# Design review: a minibinder for a DUF4440 domain-containing protein

The target was a DUF4440 domain-containing protein from Micromonosporaceae.

Target sequence: MEIDRAEVVAEVTAAFAGYEQALVDGDADRICGYFWQSDRTVRFGLADHQYGWDEQRTWRAAQPALPPGRRLVDPVVTTFGPDLAVVTTRFGYPGAAATGRQTQTWVRLPVGWRIVTAHVSEPAGTPT

Starting binder sequence: MKVLDGFTPEEFLEIFKKALKERGFSDEEIEELEKEVREFAEKNGLDFQVYVDEEGRPTIFVLKTPDGRLMIILK

Backbone model:
Amino acid sequence: MEIDRAEVVAEVTAAFAGYEQALVDGDADRICGYFWQSDRTVRFGLADHQYGWDEQRTWRAAQPALPPGRRLVDPVVTTFGPDLAVVTTRFGYPGAAATGRQTQTWVRLPVGWRIVTAHVSEPAGTPT
Amino acid sequence: MKVLDGFTPEEFLEIFKKALKERGFSDEEIEELEKEVREFAEKNGLDFQVYVDEEGRPTIFVLKTPDGRLMIILK
């Protein structure tokens, strides 16, 4: 199994950039189009979760636009053979530390690269 | 998306600031984002990439150093 073959890294990087652009654009259909269209797809968000693509589509359609100026700090693309990748990054918005973290598992399906699992987190807040 | 590279730091910042102005960012927002870009680049700014959409508009700005990467995505 070849790890980080340059051509595979480039493909996943392009797919990830396209997904991030869709997210910033607030284009719910394009965002969901980067996910595996299956009832087995899982996303854990900061304050929400979706089991299955249909649940995510419904949830995403109701979300407000992201704040402008989204930045990713230290995005990492790692590939395992031609069909599997993990992408991680921290993220934030202007005026605040980049405390968000996201992890995505990408798989090359017949229809192209798709996110099959996503997890978003941030450090625990101050106790009340 | 098409990826452009080979920028000097000055060229990159000029494109970045123009892209922010065209999108209606306030002077304060532009100053904050530029400060973050400069602080990141001052560590070890070596490579700069700009992603453009099908209309040729710069939308993603990438800074790469030996120690890390910063990626800023604009609508």

All structures and binding outcomes described here were computed, and none rests on an experimental measurement.

## The binder's fourth strand

Trial 1 made G68→K, I72→E and I73→K in the binder's fourth strand, and the variant was predicted to bind far worse than the starting design. It could not be placed reliably on the target. Binder G68 and I72 had only grazed the surface, whereas I73 had nestled among target E20, Q21, V24 and L72. A charge in that partly hydrophobic site was a likely cause, although it was not tested alone.

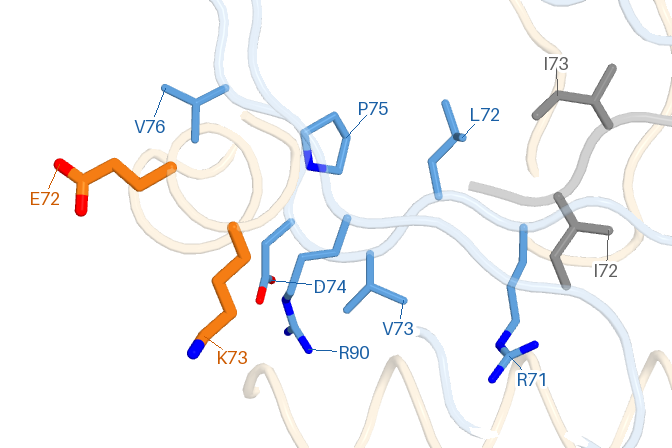
I73→K and I72→E overlaid on the earlier pose, with old side chains gray, new ones orange, and target R71 to V76 and R90 blue. The close-ups each come from a single predicted structure, whose polar contacts are dashed; the discussion ignores those that don't recur across predictions.

Trial 2 combined L20→A, D53→N and R69→M, and predicted binding was about the same. Binder positions 20 and 53 made no lasting target contact. Methionine at 69 kept the arginine's backbone hydrogen bonds to target D74 and its packing on target P75, suggesting that the positive charge was dispensable. Binder M71 traded target A17 for P75, and the strand gained contact with target G69, without net benefit. The starting sequence remained the working design.

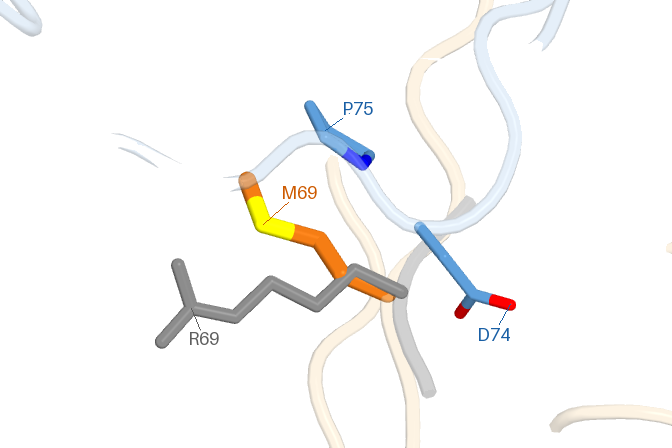
R69→M beside target D74 and P75.

Trial 3 introduced E36→R, R69→K and L74→E, with a strongly negative predicted effect. No dependable complex emerged. Binder E36, on the second helix, had formed a salt bridge with target R71, so reversing its charge may have turned attraction into repulsion. The new glutamate could also have unsettled the strand's end, where the backbone of binder L74 had hydrogen-bonded to target Q21.

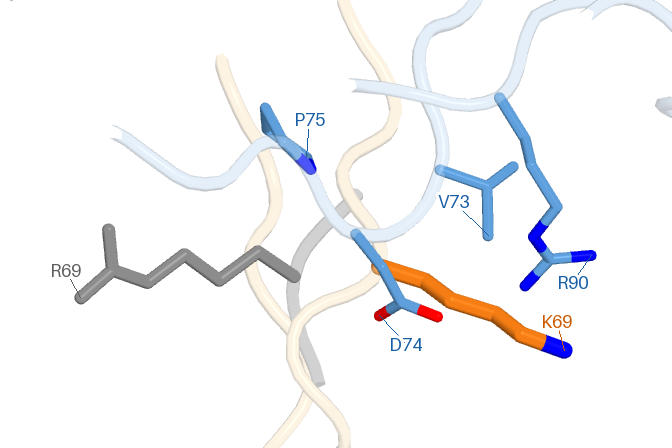
R69→K overlaid on the earlier pose, near target V73, D74, P75 and R90.

In trial 4, E32→K, L70→F and I73→E gave a variant predicted to bind much worse. Its position on the target was uncertain. Binder E32 had been peripheral, while L70 had rested against target R71. As in trial 1, a charged group replaced the isoleucine that met target V24 and L72, and the cost of shielding it from water may have contributed.

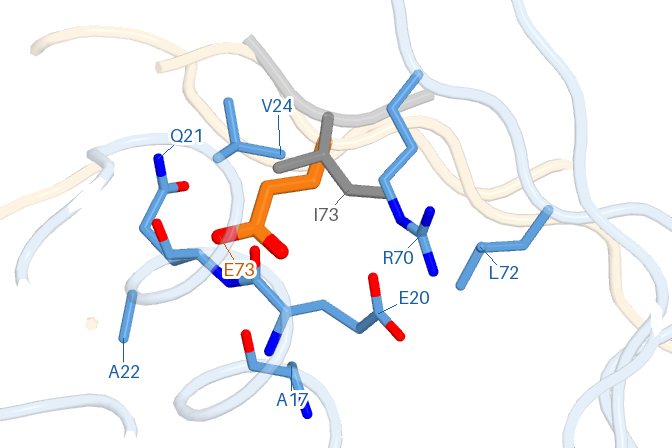
I73→E overlaid on the earlier pose, among target E20, Q21, V24, R70 and L72.

Trial 5 paired F25→Y with L74→N, and the predicted effect was again strongly negative, with no convincing bound arrangement. Binder F25 had lain against target P68, a nonpolar contact that an added hydroxyl might disturb. Asparagine could in principle have kept the backbone bond to target Q21, so any harm at binder position 74 was probably indirect, perhaps through the strand's own packing.

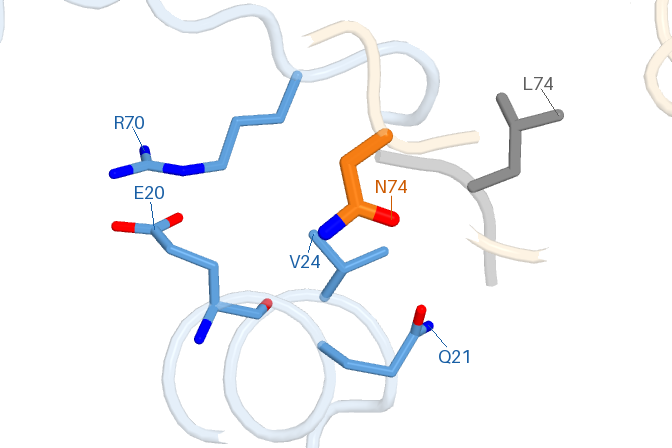
L74→N overlaid on the earlier pose, near target E20, Q21, V24 and R70.

## The binder's C-terminal segment and the target helix

Trial 6 made R69→M and K75→N, and the variant was predicted to bind better. Binder M69 preserved the contacts with target D74 and P75. The terminal lysine had leaned on target D25, whereas the shorter, neutral asparagine settled against target V24 and P68. Binder M71 shifted from target A17 to P75, binder M1 reached A17, and binder I72 met target G69. A closer fit at the strand's end may have helped, but neither change was isolated. Both entered the working design.

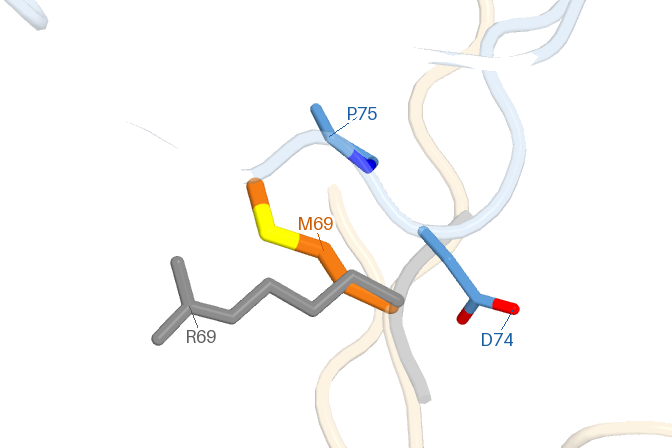
R69→M with target D74 and P75.

Trial 7 tested I72→V, I73→V and N75→K, which left predicted binding essentially level with the new working design. Binder V73 still touched target E20 and V24 and paired with the backbone of target R70, but gave up the isoleucine's other contacts. Binder V72 only brushed the target, and K75 returned to target D25. A smaller hydrophobic residue at binder position 73 thus appeared tolerable.

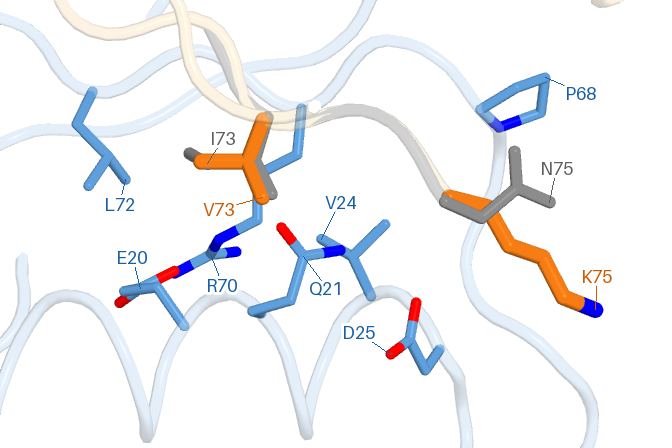
I73→V and N75→K among target E20, Q21, V24, D25, P68, R70 and L72.

With E36→H and T59→N, the trial 8 variant was predicted to bind far worse. Histidine kept packing on target R71 but replaced the salt bridge with a hydrogen bond. Binder N59 engaged target Q21 much as threonine had, yet binder M1, Y51 and I60 all lost their packing on target A17. The missing charge pair, the looser hold on the target helix, or both could have been responsible.

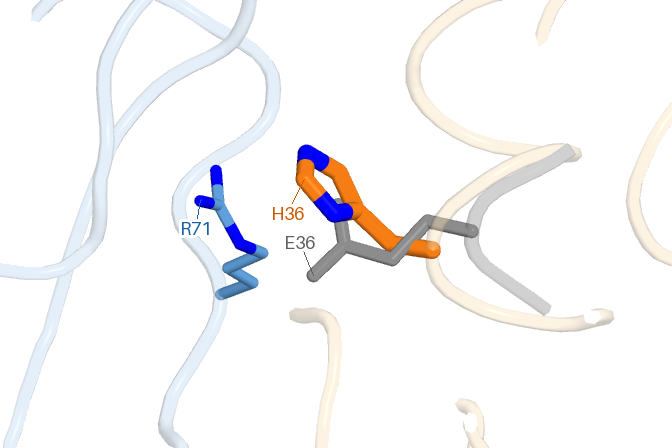
E36→H beside target R71.

Trial 9 brought in M69→Y, L70→F and L74→H, and the predicted effect was sharply negative. The binder had no trustworthy placement. The replaced residues had contacted target D74, P75, R71 and Q21, spanning the length of the binder's strand. Rigid rings may have fitted there less easily than aliphatic side chains, but the individual effects could not be separated.

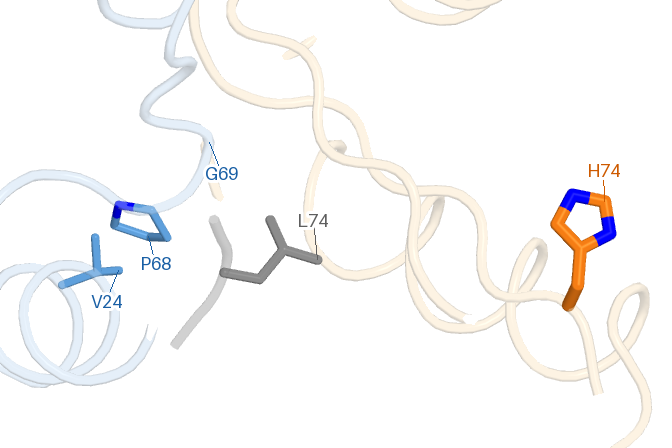
L74→H overlaid on the earlier pose, near target V24, P68 and G69.

Trial 10 combined E32→D, I72→V and L74→P, and the result was predicted to bind much worse. Binder D32 made no lasting contact, and V72 slipped off target G69. The backbone bond from binder position 74 to target Q21 disappeared, while binder I73 lost its bond to target G69 and its packing on target R70. Proline lacks an amide hydrogen and constrains the backbone, making it the likeliest cause, especially as I72→V had been tolerated in trial 7.

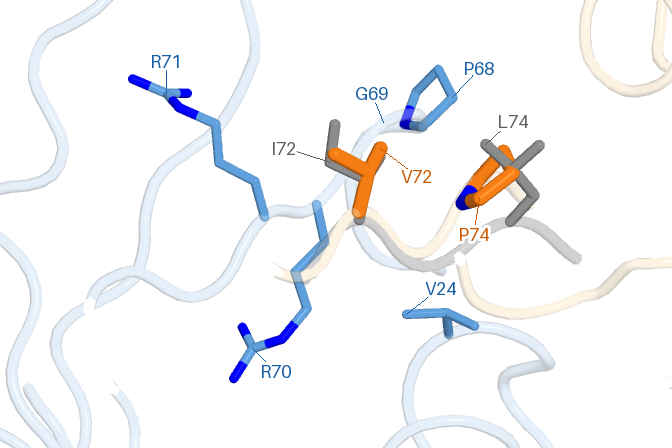
L74→P and I72→V near target V24 and P68 to R71.

Trial 11 made I60→Q and I72→V, with a roughly neutral predicted effect. Binder I60 had packed on target A17, whereas glutamine hydrogen-bonded to that residue's backbone and to target Q21. Binder V72 kept the contact with target G69. The new bonds may only have repaid the lost packing and the cost of removing water from an amide. Neither change was kept.

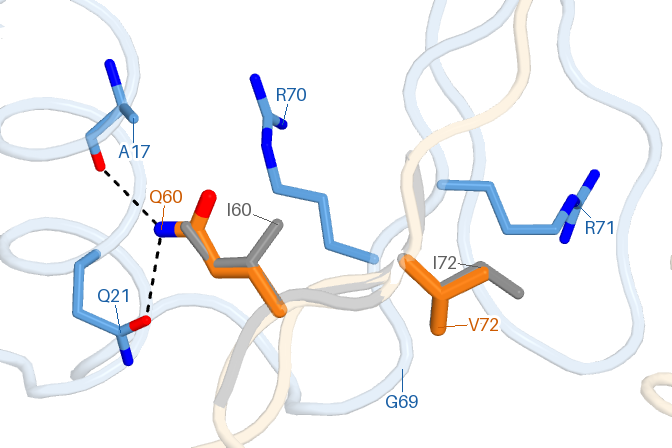
I72→V and I60→Q with target A17, Q21, G69, R70 and R71.

In trial 12, L70→V and N75→Y had a strongly negative predicted effect. No reliable complex was available to explain it. Valine may have been too short to reproduce the leucine's contact with target R71, or tyrosine too bulky for the asparagine's place against target V24 and P68.

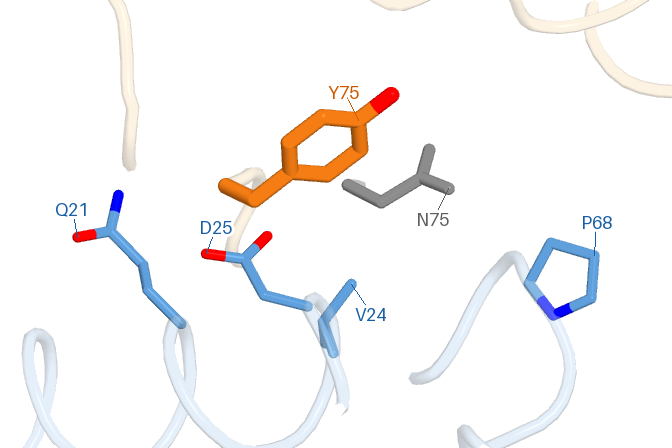
N75→Y near target Q21, V24, D25 and P68.

Trial 13 tried E54→D and N75→K, and predicted binding hardly moved. Binder position 54 stayed out of contact. The lysine again exchanged target V24 and P68 for D25, and binder I72 and I73 let go of target G69. Together with trial 7, this argued against crediting the asparagine alone for the gain in trial 6.

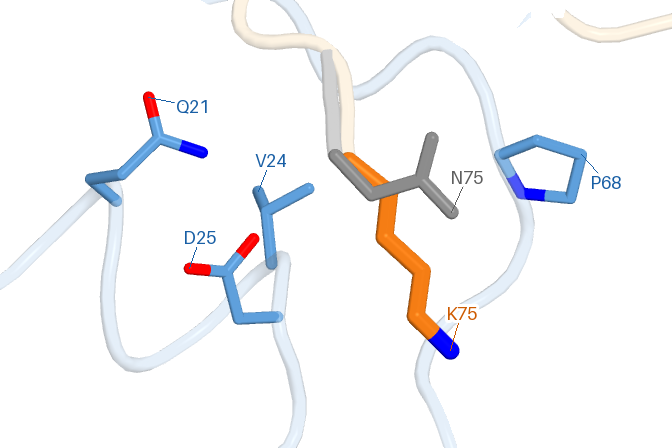
N75→K near target Q21, V24, D25 and P68.

Trial 14 introduced F25→P, T59→S and L74→Y, giving a variant predicted to bind far worse. How it would sit on the target was unresolved. Proline removed the ring that had covered target P68 and G69, serine dropped a methyl group from a residue packed on target Q21, and binder L74 was once more replaced. Any of these could have mattered.

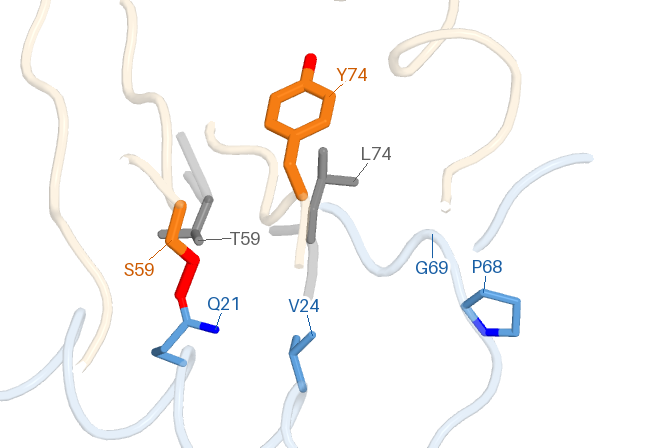
L74→Y and T59→S with target Q21, V24, P68 and G69.

## The surface around target R71 and the ends of the binder's strand

Trial 15 paired F25→I with L70→Y, and the predicted effect was strongly negative. Binder Y70 hydrogen-bonded to target R71 and extended the leucine's packing to target V73. However, binder I25 no longer reached target P68 or G69, binder I72 and I73 also lost target G69, and binder E36 stopped packing on target R71. The tyrosine's added contacts apparently could not offset the disruption around them.

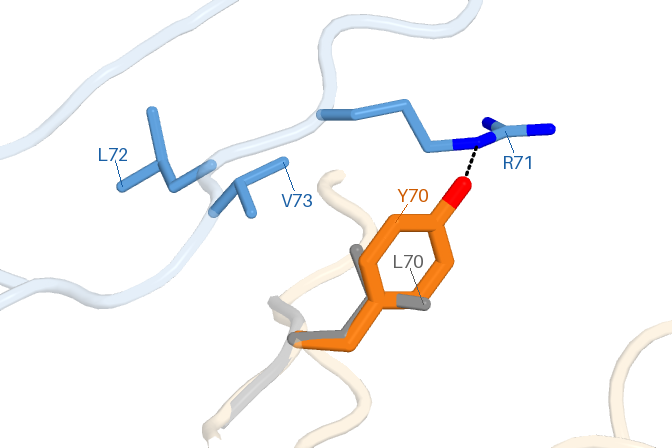
L70→Y beside target R71, L72 and V73.

Trial 16 made P9→L, L33→Y and K43→E, and the variant was predicted to bind better. Binder L33 had made no lasting contact, but tyrosine reached from the second helix to pack on target G69 and R71 and hydrogen-bond to the G69 backbone. Binder L70 meanwhile came off target R71. The tyrosine, a broad ring with a polar tip, offered the most direct explanation, although binder positions 9 and 43 could have acted through the fold without touching the target. All three changes joined the working design.

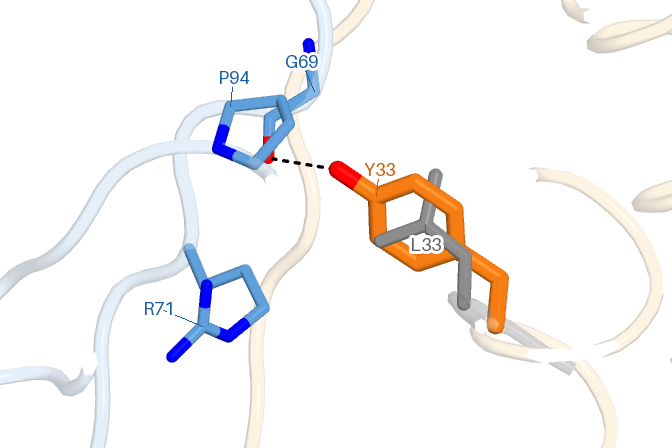
L33→Y with target G69, R71 and P94.

Trial 17 applied G68→R and N75→P to that design, with a negative predicted effect. Where glycine had only skimmed target D74, arginine formed a salt bridge with it, but also approached the positive charge of target R90. Binder P75 kept target V24 and lost P68. Binder Y33 moved toward target P94, giving up its bond to target G69 and its packing on R71. Repulsion and these losses may have outweighed the new bridge.

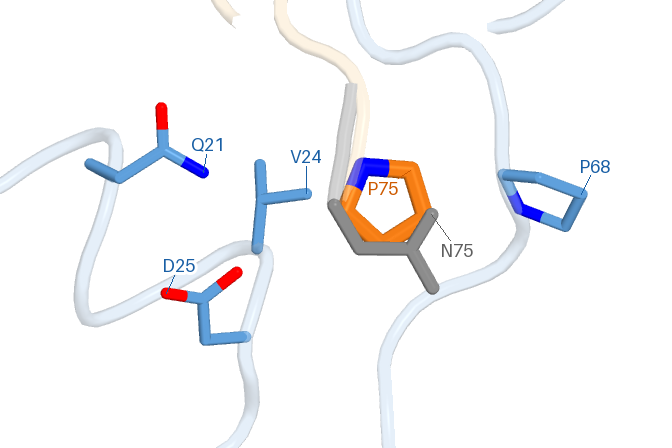
N75→P near target Q21, V24, D25 and P68.

Trial 18 combined G68→R with N75→H, and this variant was also predicted to bind worse. Histidine retained the asparagine's contacts with target V24 and P68, while binder R68 again bridged to target D74 close to R90. Binder Y33 and I72 lost their packing on target G69, and binder M1 left target A17. The shared arginine was the natural suspect in both trials, though it was never tested alone.

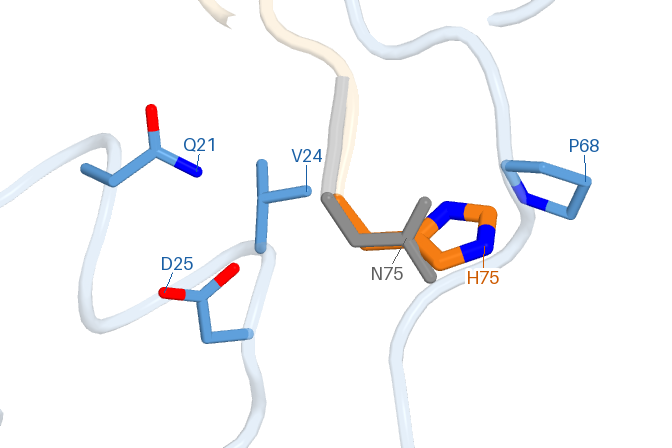
N75→H near target Q21, V24, D25 and P68.

Trial 19 made Y33→L and E36→I, and the predicted effect was negative. Binder L33 touched target P94 instead of G69 and R71. Binder I36 packed on target R71 but could not form the salt bridge, and binder I72 and I73 lost their hold on target G69. Purely nonpolar side chains seemed a poorer match for a patch offering a positive charge and a polar backbone.

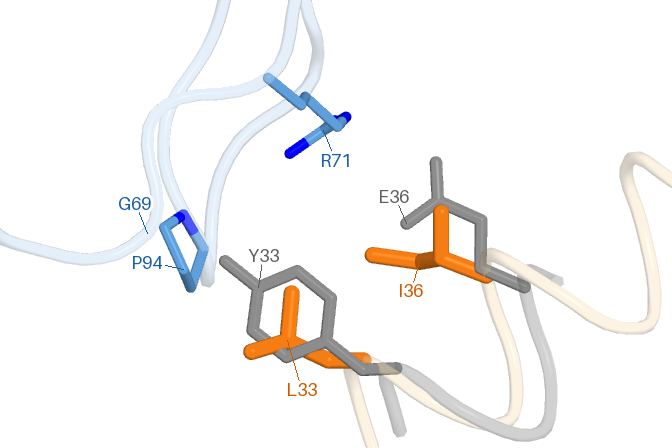
Y33→L and E36→I with target G69, R71 and P94.

## The interface as a whole

The best design overall came from trial 16 and carried P9→L, L33→Y, K43→E, R69→M and K75→N. It was predicted to bind better than the start, with a confidently modelled interface.

Final binder sequence: MKVLDGFTLEEFLEIFKKALKERGFSDEEIEEYEKEVREFAEENGLDFQVYVDEEGRPTIFVLKTPDGMLMIILN

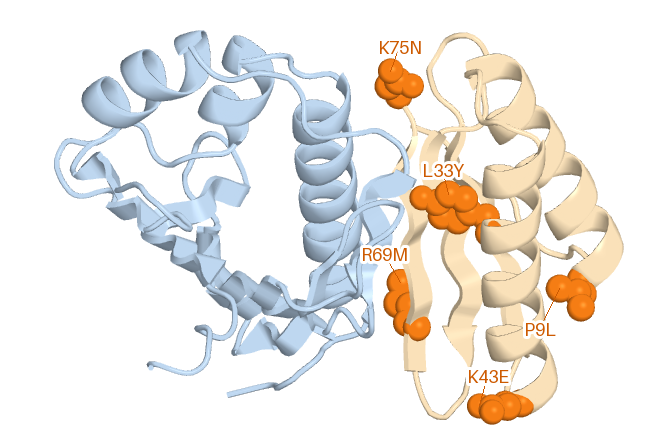
The final complex, with the target pale blue, the binder pale orange and the side chains that differ from the start as orange spheres.

The predictions favored a binder strand whose positions 69, 71 and 73 paired through the backbone with target D74, L72, R70 and G69. Binder position 73 suited a branched hydrophobic residue, isoleucine or valine, while M71 covered target L72 and P75. Binder position 69 accepted methionine or arginine, and 75 accepted asparagine or lysine. Binder M1, Y51, T59 and I60 held the target helix at A17 and Q21, with glutamine tolerated at 60. Around target P68, G69 and R71, the favored binder combination was phenylalanine at 25, a hydrogen-bonding tyrosine at 33 and a negatively charged glutamate at 36.

The predictions disfavored designs with a charge at binder position 73, a positive residue at 68, or a replacement for E36. Every variant that altered binder F25, T59, L70 or L74 was predicted to bind far worse, even though L74 engaged the target through its backbone. Because the changes always came in groups, these preferences remained inferences from recurring patterns.